Minibinder variants against a Bacillota Asp23/Gls24 family protein

The target is an Asp23/Gls24 family envelope stress response protein from Bacillota.

Target sequence: MKSSSMNTHMGNISIDNEVIAQYAGSVAMECFGIVGMAGINVRDGVFGLLKKESMTRGINVSLTPEGKLVIDFHVIVSYGVNIPTVADNLIDSVRYKVEEFTGLEIEKMNVFVEGVKVID

Starting binder sequence: PSREEIAEHNKEVLQSVKEGDELKIRYDGVIYDLKKKGKYIAFERDDPATLYSIPQIDDSARNFRKPIEILERGKEN

Here is the predicted structure of the unmutated complex.
Amino acid sequence: MKSSSMNTHMGNISIDNEVIAQYAGSVAMECFGIVGMAGINVRDGVFGLLKKESMTRGINVSLTPEGKLVIDFHVIVSYGVNIPTVADNLIDSVRYKVEEFTGLEIEKMNVFVEGVKVID
Amino acid sequence: PSREEIAEHNKEVLQSVKEGDELKIRYDGVIYDLKKKGKYIAFERDDPATLYSIPQIDDSARNFRKPIEILERGKEN
């Protein structure tokens, strides 16, 4: 069983963290209340909405020594949404789909709400 | 209470969390631990099947349309 876990682990090492970030981002973009991913604005140091093709700059994926995923999202949400509910739904959707896609367990996810936008 | 009163209450709750504080709250039926982590107020939820999130911004109190209910006010360790 340990060799099977290591093989699953080693097999999923061939999946680049960038690919995982792209998939996690696509799942997040489908979640109600998420306008998009946030990145730092180099001009004034304030987080701003990323273009869709750059969205992975707002997503950090790393692997623990035990082979579990840690995923951080930096998001812009719609004005007026229930932020804790949006974050919980994002976490649930990403956990389900990413664990199925990668075969890896997610140890922790953090959702950083960096801003609010009127239009969604 | 009015939407404005709820927003002001929630803003006061979020702003009241200082470094080293830990507030247990209920929001919309879900229990969270609130902690200050730098510029963020972390909403932490422990669940063996789910890892938690840290959603926060200073000026988003109006996005919390229901009152945040403080259950316990304490200190981290």
């Amino acid at each position: 069983m340990k060799s099977s876990s290591m093989n699953t682990h080693m097999g999923n090492i061939s999946i680049d963290n960038e690919v995982i970030a792209q998939y996690a981002g696509s799942v997040a973009m489908e979640c109600f209340g998420i306008v998009g991913m946030a990145g730092i604005n180099v001009r004034d140091g304030v987080f701003g909405l990323l273009k869709k093709e750059s969205m992975t700059r707002g997503i950090n994926v790393s692997l623990t020594p035990e082979g579990k995923l840690v995923i951080d999202f930096h998001v812009i949400v719609s004005y007026g949404v229930n932020i804790p509910t949006v974050a919980d739904n994002l976490i649930d959707s990403v956990r389900y789909k990413v664990e199925e896609f990668t075969g890896l367990e997610i140890e922790k996810m953090n959702v950083f709400v960096e801003g609010v936008k009127v239009i969604d | 209470p009015s939407r404005e009163e709820i927003a002001e209450h929630n803003k006061e709750v979020l702003q009241s969390v200082k470094e080293g504080d830990e507030l247990k709250i209920r929001y919309d039926g879900v229990i969270y631990d609130l902690k200050k982590k730098g510029k963020y107020i972390a909403f932490e939820r422990d669940d063996p099947a789910t890892l938690y999130s840290i959603p926060q911004i200073d000026d988003s109190a109006r996005n919390f349309r229901k009152p945040i209910e403080i259950l316990e006010r304490g200190k981290e360790n």

Every structure and binding effect described here is computed, and nothing has been measured.

1. The first parent, or best design so far, is the starting binder. Its T50, in strand 4, grazes target I91. What does T50I do? Prediction: Modelled binding is essentially unchanged, and the parent stays. I50 has no lasting contact with the target, while binder L51 gains a backbone hydrogen bond with target V111. The extra hydrophobic surface apparently goes unused in this pose.

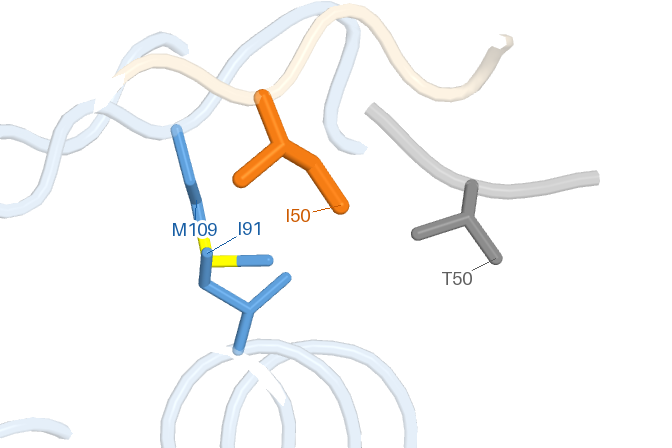
T50I near target I91 and M109, with the old binder overlaid on the new pose, the old side chain gray, the new one orange and target residues blue. In every panel, a dashed line is a polar contact in that particular model; a bond that most other predictions lack is treated as absent in the text.

2. Binder V30, in strand 2, makes no consistent target contact, and loop residue R65 only brushes target G80. How does V30I/R65L compare with the parent? Prediction: The pair is predicted to boost binding greatly, and this variant becomes the parent. L65 rests against target N82 and forms a backbone hydrogen bond to it, while I30 lightly touches target D88. The pose shifts, adding a hydrogen bond from binder Y27 to target N82, a salt bridge from binder K39 to target E114, and backbone pairing of binder P48 with target M109. Leucine may fit this target loop better than a long, charged arginine, although the two mutations are not tested separately.

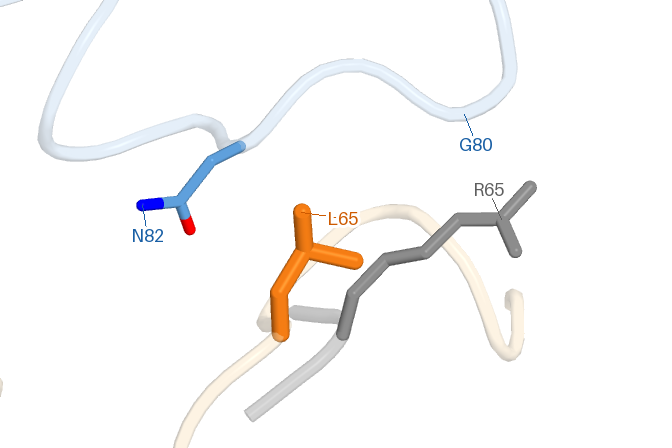
R65L beside target G80 and N82.

3. In this parent, binder T50 hydrogen-bonds to target K108 and pairs its backbone with target M109 and V111. What does T50I do here? Prediction: Modelled binding is reduced, so the mutation is dropped. I50 lies against target I91, and the binder moves so that its L51 takes over the backbone pairing. Binder D47 loses its salt bridge with target R95, and binder P48 and A49 lose their contacts with target M109 and I91, respectively. The new packing seems too little to repay these losses.

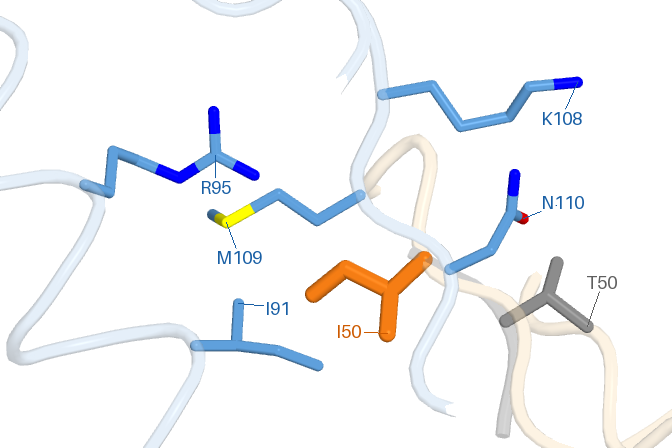
T50I among target I91, R95, K108, M109 and N110.

4. Binder T50 still bonds with target K108, M109 and V111, while I57, in helix 2, skims target E114, G115 and V116. What follows from T50G/I57L? Prediction: The variant is less likely to bind, by the model, and the parent stands. Neither new residue keeps a target contact. In the shifted pose, binder L51 and S53 pair with the target strand, but the same D47, P48 and A49 contacts disappear as in variant 3. A flexible glycine may loosen strand 4, though I57L could also contribute.

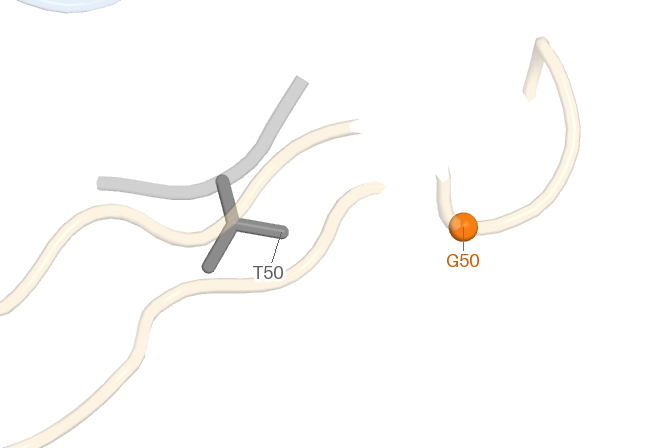
T50G, with the old binder overlaid on the new pose and no target residue near enough to draw.

5. Binder loop residue F64 sits against target I83 and P84, and T50 has its bonds to target K108, M109 and V111. How does T50I/F64L fare? Prediction: Modelled binding is improved, and both mutations pass into the new parent. The pose changes, placing I50 against target P84 and A87 and L64 against P84. Binder D47 gains bonds to target K108 and M109, while the salt bridge from binder K39 to target E114 is lost. This variant differs from variant 3 only by F64L, so the smaller leucine helps when I50 is present, perhaps by letting both side chains settle around the target proline.

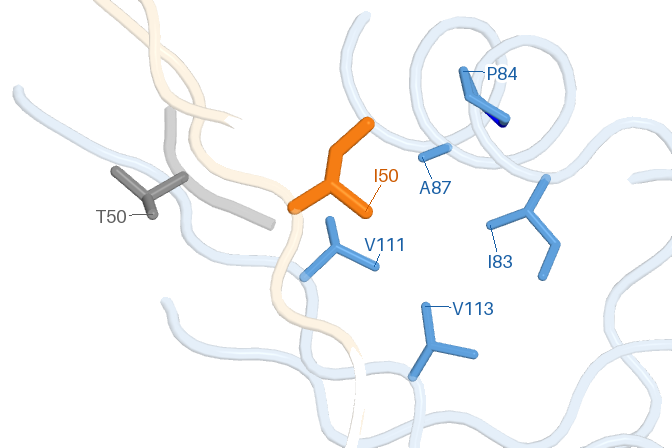
T50I with target I83, P84, A87, V111 and V113, the old binder overlaid on the new pose.

6. Binder R3, in helix 1, just reaches target G80. Binder L65 covers target V81 and N82 and makes a backbone hydrogen bond to N82. What is the effect of R3N/L65S? Prediction: The pair is predicted to diminish binding sharply and is not kept. N3 has no stable contact, and S65 only grazes target N82. Because R3 contributes so little contact, the likelier cause is the exchange of leucine's packing surface for a small polar serine.

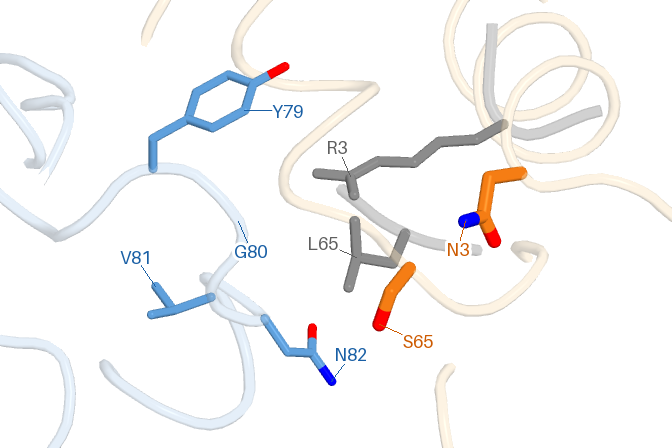
L65S and R3N with target Y79, G80, V81 and N82.

7. Binder N63, in helix 2, contacts target Y79 and I83 and hydrogen-bonds to the target backbone at G80, V81 and I83. Binder L65 lies on target V81 and N82. What happens with N63L/L65Q? Prediction: By the model, this variant is far less likely to bind, and the parent remains. L63 meets target V77, I83 and V116 but makes none of the former hydrogen bonds, and Q65 sits against target G80. Binder Y27 also loses hold of target N82. Leucine's side chain cannot satisfy backbone polar groups as an amide can, which may explain part of the decline.

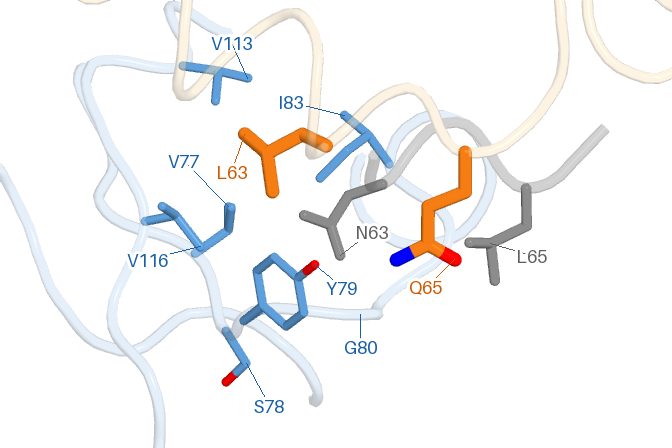
N63L and L65Q with target V77, Y79, G80, I83 and V116.

8. Binder Y32, in strand 2, has a glancing contact with target P84. Binder S53, in strand 4, pairs its backbone with target V113 and leans on E114. How does Y32Q/S53I perform? Prediction: Modelled binding is greatly reduced, and neither mutation is retained. No reliable bound arrangement emerges, so there are no new contacts to explain the result or to show which mutation is responsible.

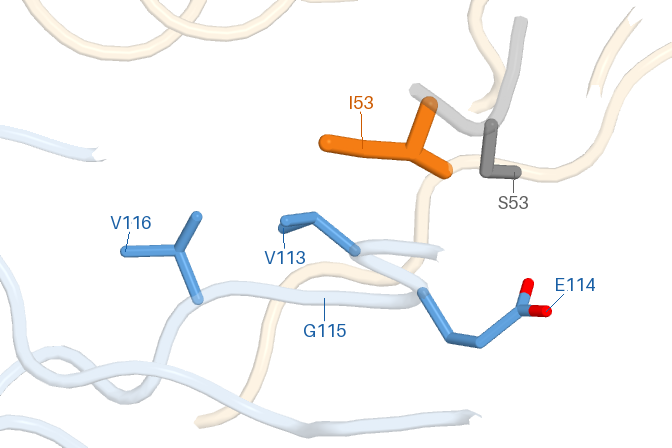
S53I with target V113, E114, G115 and V116.

9. Binder Y27, in strand 1, hydrogen-bonds to target N82 and lies against N82 and P84, while binder N63 bonds to the neighboring target backbone. What does Y27L/N63I do? Prediction: These mutations are predicted to diminish binding greatly, leaving the parent in place. L27 falls out of contact, and I63 touches target I83 and V116 without hydrogen bonding. Binder D28 picks up a hydrogen bond to target N82, but this apparently cannot replace the polar contacts that both aliphatic side chains give up.

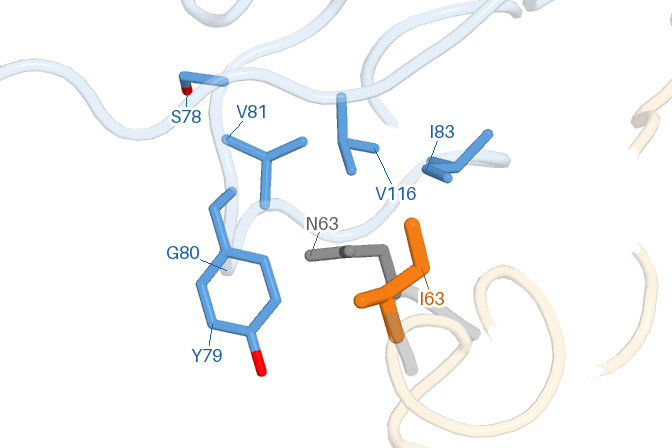
N63I among target S78, Y79, G80, V81, I83 and V116.

10. In the binder loop after helix 2, L64 touches target P84 and K66 has no regular target partner. What comes of L64Y/K66V? Prediction: The model makes this variant much less likely to bind, and it is set aside. Y64 still touches target P84 and V66 remains out of contact, but binder I50 loses its own packing against P84. Together with variant 5, this suggests that an aromatic ring at position 64 crowds the site, though an effect of K66V cannot be excluded.

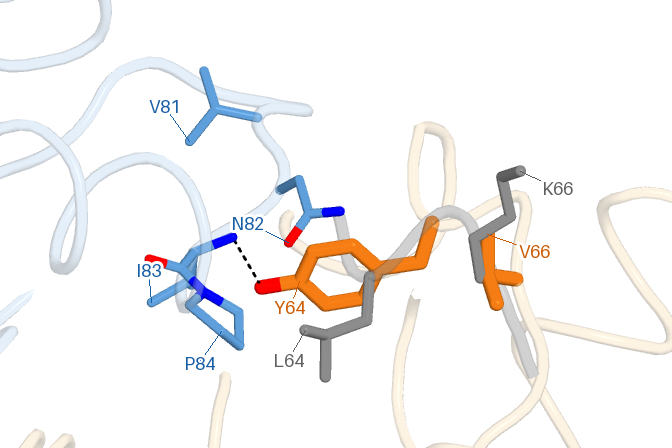
L64Y and K66V with target V81, N82, I83 and P84, the old binder overlaid on the new pose.

11. Binder Y27 engages target N82 and P84, and binder N63 bonds to the backbone of target G80, V81 and I83. Where does Y27V/N63M stand against the parent? Prediction: Computed binding is strongly reduced, so the parent is retained. V27 makes no lasting contact. M63 spreads over target Y79, G80, V81, I83 and V116 but forms no hydrogen bonds, and binder R62 and L65 lose contacts with the same target loop. Broad packing seems a poor substitute for hydrogen bonding here, although position 27 changes too.

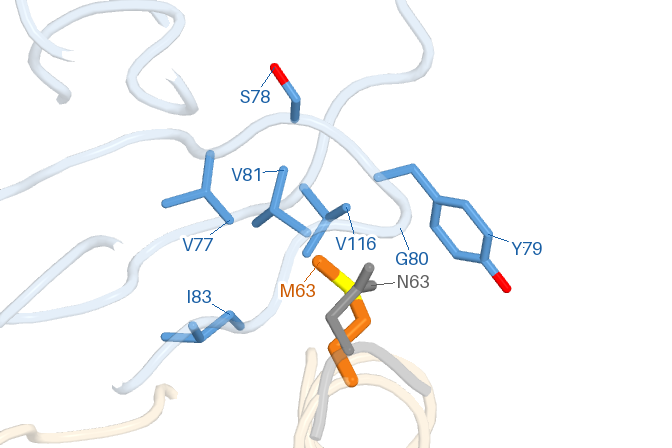
N63M with target Y79, G80, V81, I83 and V116.

12. Binder Y40, in strand 3, rests on target F112 and E114 and hydrogen-bonds to E114. What is the result of Y40R? Prediction: The mutation is predicted to diminish binding markedly and is discarded. R40 still contacts target F112 and forms a salt bridge with E114, but binder S53 loses its contact with that glutamate. A rigid aromatic ring probably fits this surface better than a flexible arginine, even one of complementary charge.

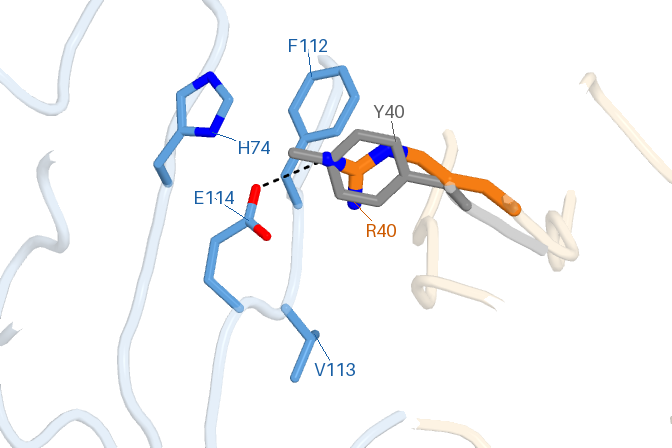
Y40R beside target H74, F112, V113 and E114.

13. Binder Y52, in strand 4, nestles against target I83 and V113. How does Y52Q change things? Prediction: The variant is far less likely to bind, by the model, and Y52 stays. Q52 contacts target P84 and A87 instead of the former pair. The smaller, polar glutamine is presumably a poor cover for those hydrophobic side chains.

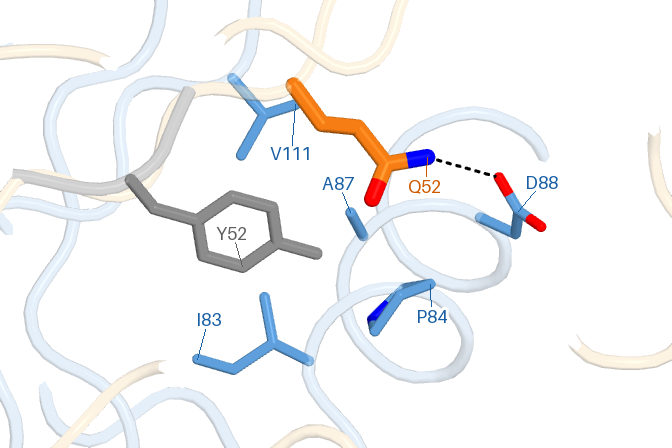
Y52Q with target I83, P84, A87, D88 and V111, the old binder overlaid on the new pose.

14. Binder L65 lies across target V81 and N82, with its backbone bonded to N82. What does L65G do on its own? Prediction: Modelled binding is greatly reduced, and the parent keeps its leucine. G65 holds no target contact, and binder N63 loses its hydrogen bond to target V81. This single mutation shows that position 65 matters in the model, probably because leucine both supplies packing and steadies the neighboring hydrogen bonds.

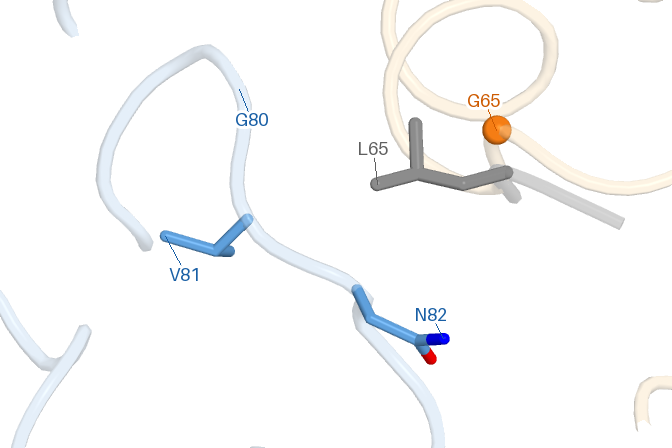
L65G next to target G80, V81 and N82.

15. Binder Y40 contacts target F112 and hydrogen-bonds to E114. What happens with Y40A? Prediction: Alanine is predicted to diminish binding steeply and is not carried forward. A40 no longer keeps contact with the target, and the added contacts of binder N63 with target S78 and G80 do not compensate. Read alongside Y40R, this suggests that the site needs tyrosine's shape as well as its reach.

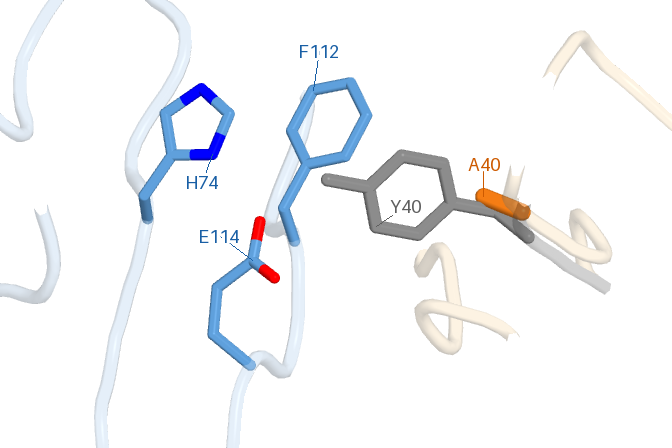
Y40A with target H74, F112 and E114.

16. Binder P48, in strand 4, sits against I91 on a target helix. How does P48R compare with the parent? Prediction: Modelled binding is improved, and the variant becomes the parent. R48 keeps the I91 contact and forms salt bridges with target D88 and D92. These likely outweigh the like charges now close together, binder R48 near target R95 and binder K37 near target K108. Binder D47 pairs its backbone with target M109 and gives up its salt bridge with target K108. Several rejected variants also lose that bridge, so its loss alone is unlikely to explain them.

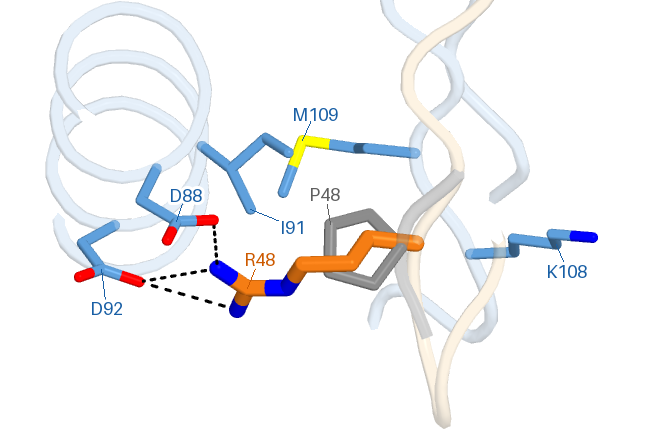
P48R among target D88, I91, D92, K108 and M109.

The best design overall is variant 16, which carries V30I/P48R/T50I/F64L/R65L. It has a confidently modelled interface and is predicted to be far more likely to bind than the starting binder.

Final binder sequence: PSREEIAEHNKEVLQSVKEGDELKIRYDGIIYDLKKKGKYIAFERDDRAILYSIPQIDDSARNLLKPIEILERGKEN

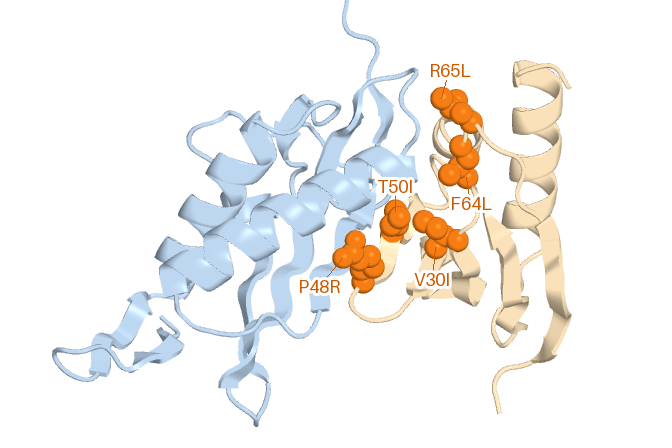
The whole final complex, with the target pale blue, the binder pale orange and the side chains that differ from the start as orange spheres.

The predictions favor a binder that pairs a strand with target M109, V111 and V113 while gripping the target stretch from Y79 to P84. Binder D47, A49, L51 and S53 supply the backbone pairing. Beside it, single mutations support tyrosine at binder position 40, against target F112 and E114, and at position 52, against target I83 and V113. They also support leucine at binder position 65, on target V81 and N82, and arginine at position 48, facing the acidic target residues D88 and D92.

With less certainty, because the evidence comes from paired mutations, the predictions favor the hydrogen-bonding side chains of binder N63 and Y27 along the target loop. Around target P84 they favor aliphatic residues at binder positions 50 and 64, with I50 appearing in an improved variant only alongside L64.

The predictions argue against small or polar residues at binder position 65, arginine or alanine at 40, and glutamine at 52. More tentatively, they disfavor hydrophobic replacements for N63, aliphatic ones for Y27, glycine at 50, an aromatic ring at 64 when I50 is present, and the Y32Q/S53I combination.